Q: The target is a 2'-5' RNA ligase family protein from Chloroflexota: MQSVCSLLPSEYAERVVEARARLSGLPAIGAIYDPPFAHFTHQLAEEYDWEGLRQAPGAQAKREKPISVRTSGVLLFSGEELSLAVAVFRSQQLADFQARVWDVVSAHAQGTIVGFYQPEVWLPHVTVKRCGKDPKVFGEAMSLLAQNNAFDWSMTVDNIAVQHDPGKNSRTHYLRLHFPLAG

The starting design is a 69-residue minibinder: MSKEEQLLKIMRKYVKEYKKQHDEFQQFFEDRGGKVTEEQYDEFLKEEGPKRDKLDKAYNKDIQEVLNQ

Co-folded model of the target and the binder:
Amino acid sequence: MQSVCSLLPSEYAERVVEARARLSGLPAIGAIYDPPFAHFTHQLAEEYDWEGLRQAPGAQAKREKPISVRTSGVLLFSGEELSLAVAVFRSQQLADFQARVWDVVSAHAQGTIVGFYQPEVWLPHVTVKRCGKDPKVFGEAMSLLAQNNAFDWSMTVDNIAVQHDPGKNSRTHYLRLHFPLAG
Amino acid sequence: MSKEEQLLKIMRKYVKEYKKQHDEFQQFFEDRGGKVTEEQYDEFLKEEGPKRDKLDKAYNKDIQEVLNQ
């Protein structure tokens, strides 16, 4: 799966790393891999036409100003795999930005586009830690994360980026494209 | 140093190393005016793939050493 996303500013990316390190002290989840760059995702797709994707989001980024993004609190994602994330406030400005990104990159998507990132149902978030499958360990991680941090951030997000999974059993996505918002 | 502090130090170190790789990728695209074919990207990954594998292994080893204390 390939991810069209925005990277967090350095200050807030560092705060995600701090929270992740705290949770990684729990032995059952410490070895579970997380991508190193703090981000929130606009779209996931199986593949893209990379030549077309390079041009269209680049042109968009030249017209887009950096955007104000707020966070507050923690989201938990339940199911077969458990994870904890910083909740990103879906302001009208951010929702409109994501919808524009969605329209531009969807024209270059190949195969399946993941439906729960569609603008109508988009729940923006910054993954702090993947917590595996054990609900007891997940409960401990939730308790630890909730202490001492409300994740109440106001930040300027200034990019569209694309994380590429080359599909060769790599645990780490490659950061393939990165466009500053230059408007 | 607590386990948390050791893990944070490791994670900060490796974020810097991953950033260096990102900057190399960005430079590769910028040198070509953003016109990179899949074939050109795959050729670039032949050089960068082993570097990523080495970095991933080193990161995982450092994390595991702390967790196994």

How does it sit on the target?

A: All structures and binding effects here are computed, and none are measured. The binder lays two helices against the target. In helix 1, its Leu7, Leu8 and Met11 cover the target helix around Ala21, while its Tyr18 meets target Pro36 and Phe37. In helix 2, its Glu38, Tyr41, Leu45 and Arg52 follow the target stretch from Thr172 to Arg176.

Q: What does H22Q+L67I do, with a mutation in each helix?

A: It is predicted to strengthen binding and becomes the running best. Binder Gln22 keeps histidine's contact with target Leu175, adds a hydrogen bond to that residue's backbone and reaches Phe37. Binder Ile67 rests on target Pro27 and Gly30, whereas leucine covers Gly30 and Ala31. Either mutation could supply the gain.

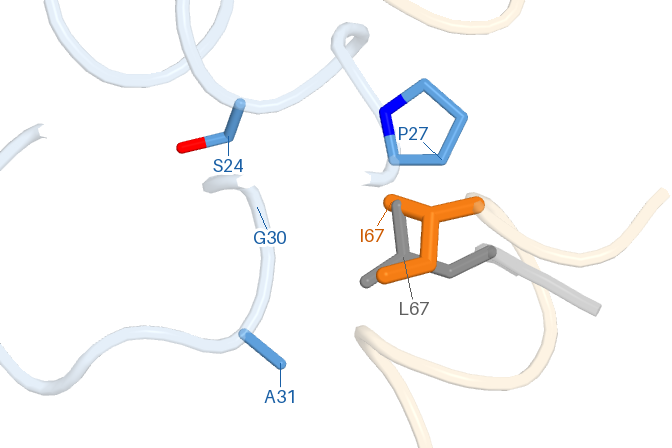
L67I is shown near target Pro27, Gly30 and Ala31, with the old side chain gray, the new one orange and target residues blue. Here and below, any dashes link polar atoms that lie close in one sampled model; the text goes by what most predictions agree on, which may be fewer bonds.

Q: How about E4Q+L7S, early in helix 1?

A: The predicted effect is neutral, so neither is kept. Binder Gln4 still touches target Arg22 but lacks glutamate's salt bridge. Binder Ser7 trades leucine's packing on target Ala21 and Ser24 for a hydrogen bond to Ser24, which may offset the losses.

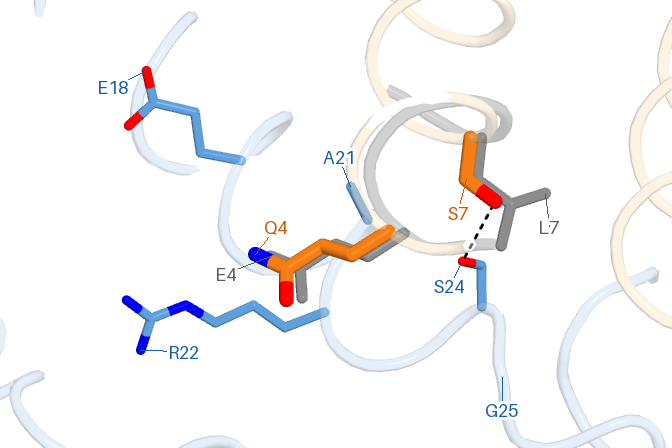
E4Q+L7S is shown with target Ala21, Arg22 and Ser24.

Q: And D53E, in helix 2?

A: The modelled interaction is essentially unchanged, and the running best stays. Neither acidic side chain makes a lasting contact with the target, so the extra length probably has little to act on.

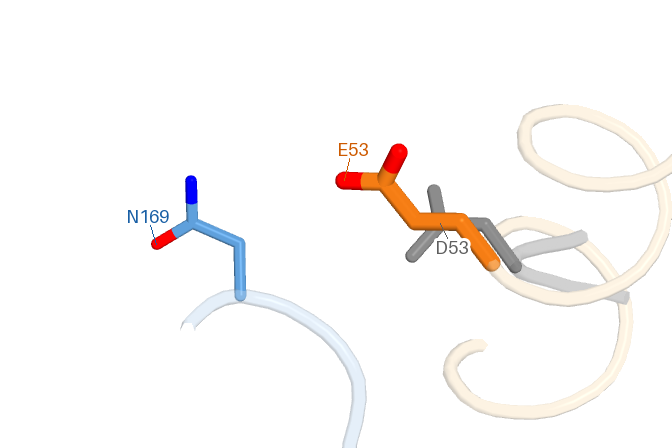
D53E is shown with target Asn169.

Q: What happens with Q22R?

A: The predicted effect is strongly negative, so Gln22 stays. Arginine still touches target Leu175 but loses the backbone hydrogen bond and the Phe37 contact. Despite some new contacts elsewhere, binder Glu38 loses its salt bridge to target Arg176, and binder Tyr41 leaves target His164. The longer, charged side chain may unsettle this whole region.

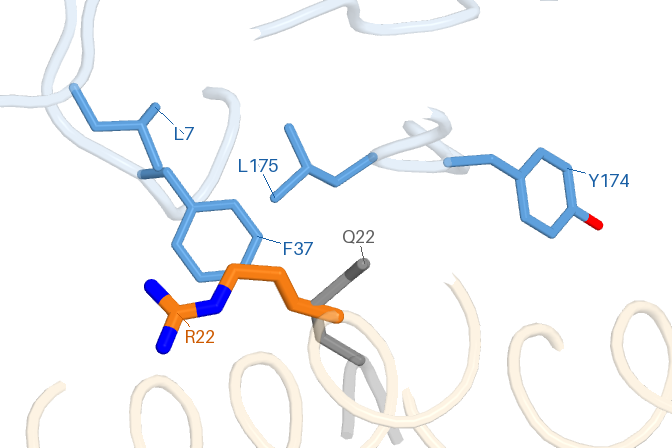
Q22R is shown with target Phe37, Tyr174 and Leu175.

Q: What about reversing a charge with E4R?

A: It is expected to hurt and is set aside. Binder Arg4 still lies against target Arg22, but the salt bridge disappears, as does binder Met11's contact with target Val17. Since the neutral Gln4 is tolerated alongside Ser7, placing two positive charges together may be the real cost.

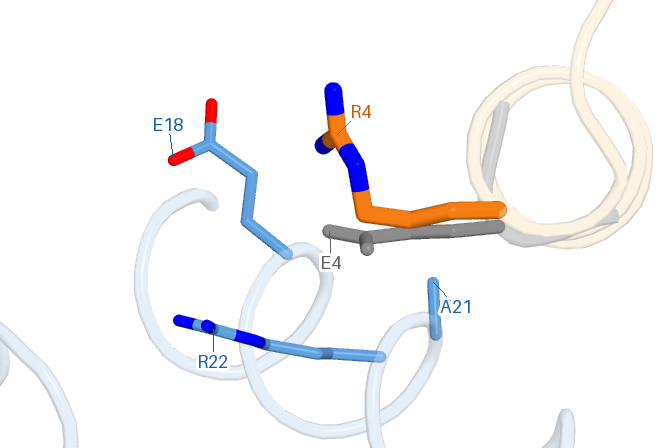
E4R is shown with target Glu18, Ala21 and Arg22.

Q: How does Y18F fare, midway along helix 1?

A: The modelled interaction gets much weaker, and Tyr18 stays. Both rings sit on target Pro36 and Phe37, so the local contacts do not explain the importance of the hydroxyl. The effect may be indirect: binder Gln22 loses target Phe37, and the backbone of binder Gly34 loses its hydrogen bond to target Arg54.

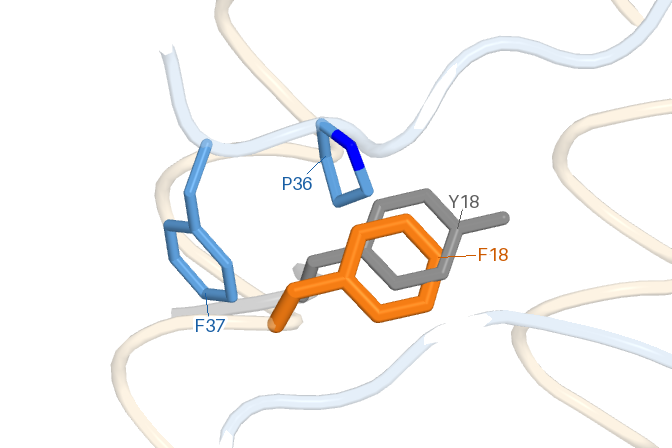
Y18F is shown with target Pro36 and Phe37.

Q: What does M11K do in the same helix?

A: The predicted effect is positive, making this candidate the running best. Like methionine, binder Lys11 lies along target Arg20 and Ala21. It gives up Val17 but adds a hydrogen bond to target Ser24 and a salt bridge to Asp34. Lysine's hydrocarbon stem and charged tip seem to suit this mixed surface, even though target Lys129 is close and binder Tyr18 loses target Phe37.

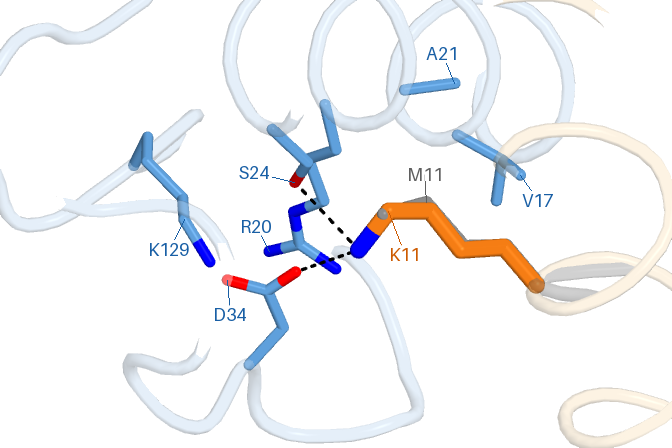
M11K is shown with target Arg20, Ala21, Ser24, Asp34 and Lys129.

Q: And Y41V, in helix 2?

A: It is predicted to weaken binding greatly and is dropped. Binder Tyr41 presses against target His164 and Arg176 and hydrogen-bonds to His164. Valine keeps only the Arg176 contact, presumably because it has neither the reach nor the hydroxyl to engage the histidine.

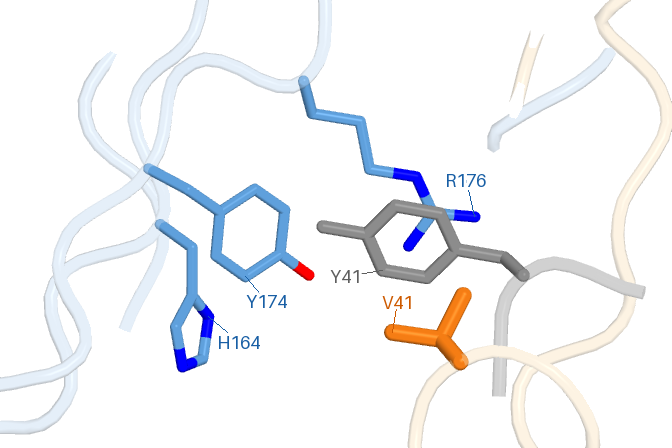
Y41V is shown with target His164, Tyr174 and Arg176.

Q: What comes of R12Y+F25I, both in helix 1?

A: The pair is expected to hurt badly and is not kept. In the running best, binder Arg12 forms salt bridges with target Glu14 and Glu18, and binder Phe25 leans on target Tyr174. This candidate cannot be placed reliably, so its contacts are unknown. Losing the charge, the ring or both could be responsible.

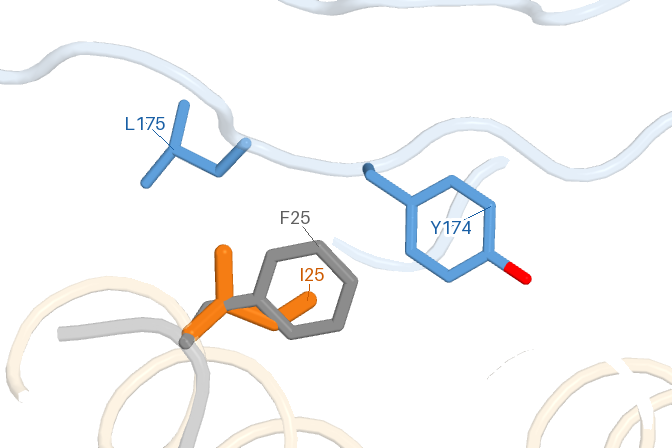
F25I is laid onto the earlier design's pose, near target Tyr174 and Leu175.

Q: What if two neighbours turn acidic, with K11E+R12D?

A: The predicted effect is very negative, and both basic residues stay. No dependable binding arrangement emerges. Binder Lys11 and Arg12 pair with the target's acidic Asp34, Glu14 and Glu18, so the mutations plausibly turn attraction into repulsion, though their shares cannot be separated.

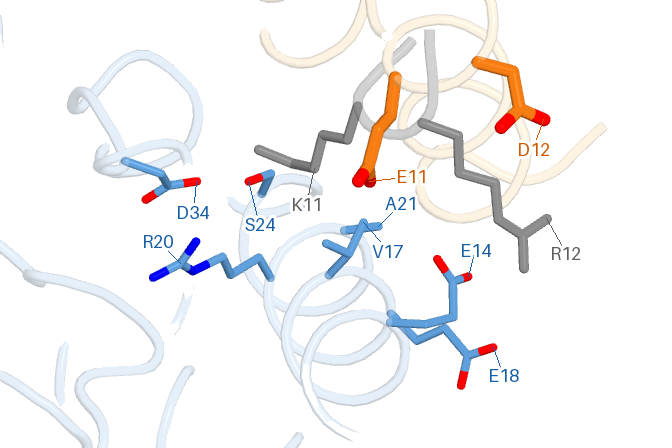
K11E+R12D is laid onto the earlier design's pose, near target Glu14, Glu18 and Asp34.

Q: And K19E, further along that helix?

A: Predicted binding hardly changes, so Lys19 remains. Lysine and glutamate both only graze target Phe37, which suggests that charge matters little at this position.

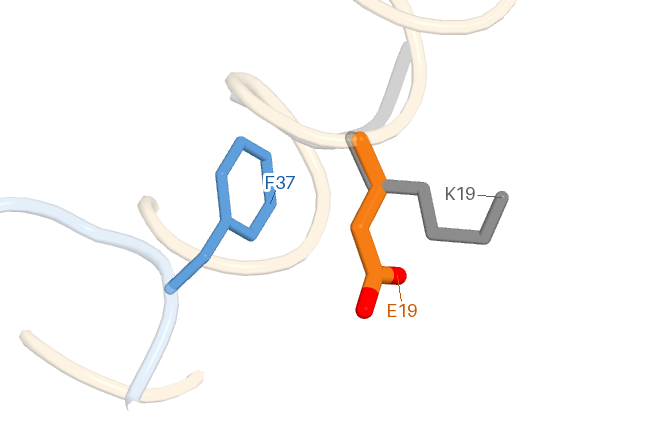
K19E is shown with target Phe37.

Q: How does Q22V+Y41L turn out?

A: The modelled interaction gets far weaker, and the running best stands. The candidate's position on the target is uncertain. Neither aliphatic side chain can make the hydrogen bonds that binder Gln22 and Tyr41 form with the target's Leu175 backbone and His164, a likely cost that cannot be assigned to just one mutation.

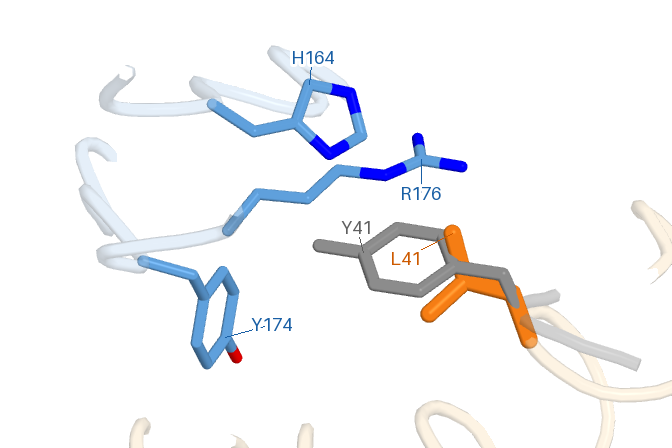
Y41L is laid onto the earlier design's pose, near target His164, Tyr174 and Arg176.

Q: What about E4Y+G49N, one in each helix?

A: This candidate is expected to help and becomes the running best. Binder Tyr4 gives up the salt bridge to target Arg22 but lies across both Ala21 and Arg22. Binder Asn49 hydrogen-bonds to target Tyr174, which glycine scarcely reaches. The backbone of binder Glu48 also bonds to that tyrosine, and binder Tyr18 regains target Phe37. Both sites offer plausible reasons, and neither is isolated.

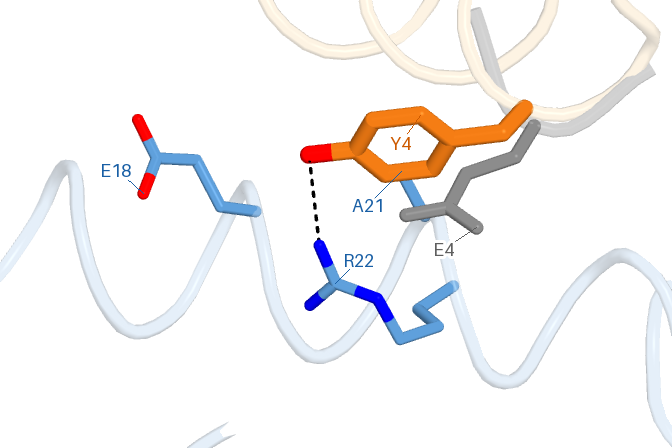
E4Y is shown with target Glu18, Ala21 and Arg22.

Q: What follows from Y4E+L7F?

A: It is predicted to weaken binding sharply, so Tyr4 and Leu7 stay. Together they cover target Ala21, Arg22 and Ser24, whereas this candidate has no trustworthy placement. Earlier designs accommodate binder Glu4, so crowding by phenylalanine is a reasonable suspicion, but it is untested alone.

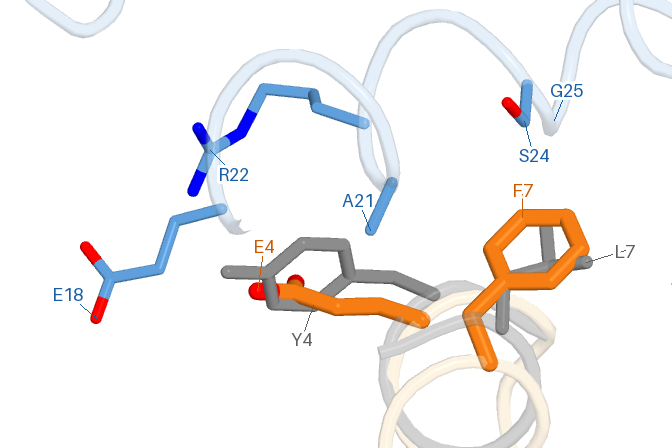
Y4E+L7F is laid onto the earlier design's pose, near target Ala21, Arg22 and Ser24.

Q: And Q22R+E38K?

A: The predicted effect is large and negative, and neither is adopted. Binder Arg22 touches target Phe37 and Leu175 but again lacks glutamine's backbone hydrogen bond. In helix 2, binder Lys38 loses glutamate's contact with target Trp50 and its salt bridge to Arg176, possibly through repulsion. Some contacts with target His164 and Tyr174 also go. Q22R is already very unfavorable alone, so the cost of E38K is unclear.

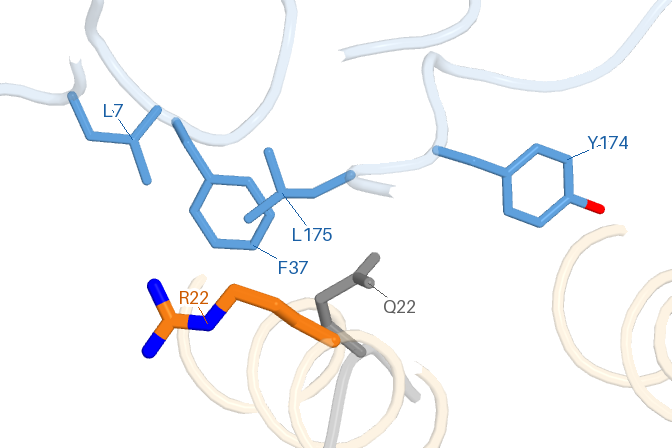
Q22R is shown with target Phe37, Tyr174 and Leu175.

Q: What does E38D do?

A: The modelled interaction stays about level, and Glu38 is retained. The shorter aspartate keeps the salt bridge to target Arg176 but loses Trp50. Elsewhere, binder Tyr59 gains a hydrogen bond to target Asp34, while binder Tyr18 loses target Phe37. The negative charge may matter more here than length.

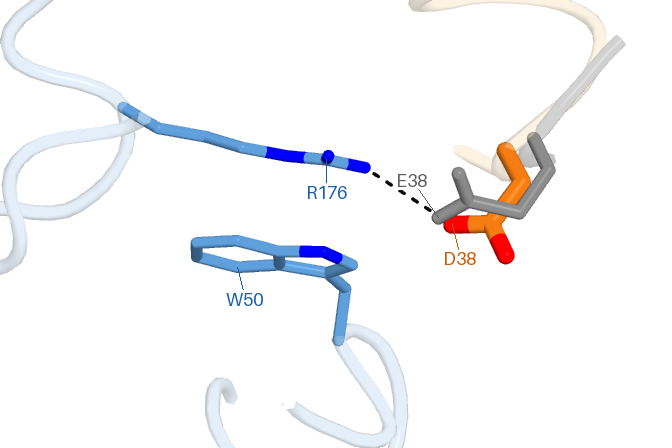
E38D is shown with target Trp50 and Arg176.

Q: How about F25L+Q64L?

A: It is expected to hurt severely, and the running best is unchanged. The prediction settles on no reliable complex. Binder Phe25 rests on target Tyr174, while binder Gln64, late in helix 2, only brushes target Ala31. Losing the ring would fit the earlier candidate containing F25I, but each comes with a second mutation.

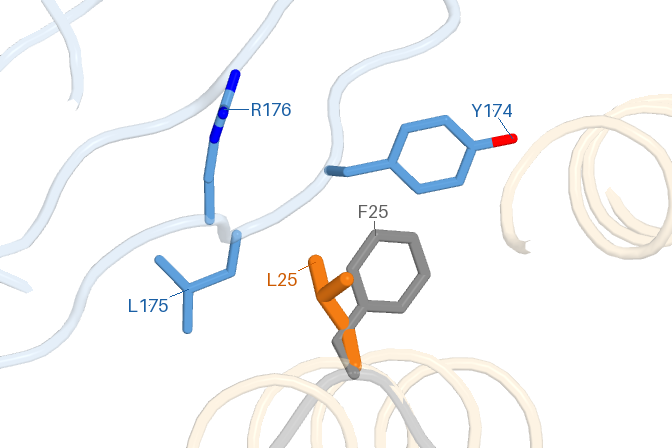
F25L is laid onto the earlier design's pose, near target Tyr174, Leu175 and Arg176.

Q: Which design is best overall?

A: It carries E4Y+M11K+H22Q+G49N+L67I, and its modelled interaction is much stronger than the starting design's, with a confidently predicted interface. Its sequence is: MSKYEQLLKIKRKYVKEYKKQQDEFQQFFEDRGGKVTEEQYDEFLKEENPKRDKLDKAYNKDIQEVINQ

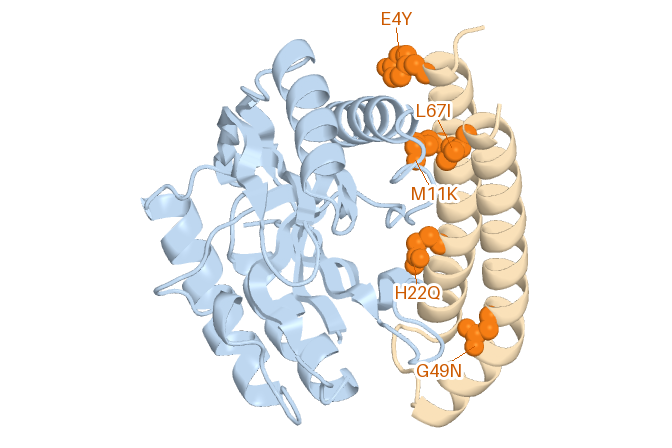
The final complex shows the target in pale blue and the binder in pale orange, with side chains that differ from the start as orange spheres.

Q: What does this target want from a binder?

A: Around the target's Glu14, Glu18 and Asp34, the predictions favor positive charge, supplied by binder Lys11 and Arg12. Beside these, binder Tyr4, Leu7 and Leu8 provide a ring and aliphatic packing over target Ala21.

Further along, they favor tyrosine at binder position 18, over target Pro36 and Phe37, and at 41, bonded to target His164. They also favor glutamine at 22, for the target's Leu175 backbone. Single mutations support all three. Either acid at binder position 38 can pair with target Arg176. Binder Phe25 and Asn49 at target Tyr174, and binder Ile67 at target Pro27, belong to the favored design, though the evidence comes only from paired mutations.

The predictions argue against arginine at binder positions 4 and 22, phenylalanine at 18 and valine at 41. Less directly, they discourage acids at 11 and 12, a bulky ring at 7 and aliphatic replacements for Phe25. The changes at 19 and 53, which scarcely engage the target, offer no predicted gain.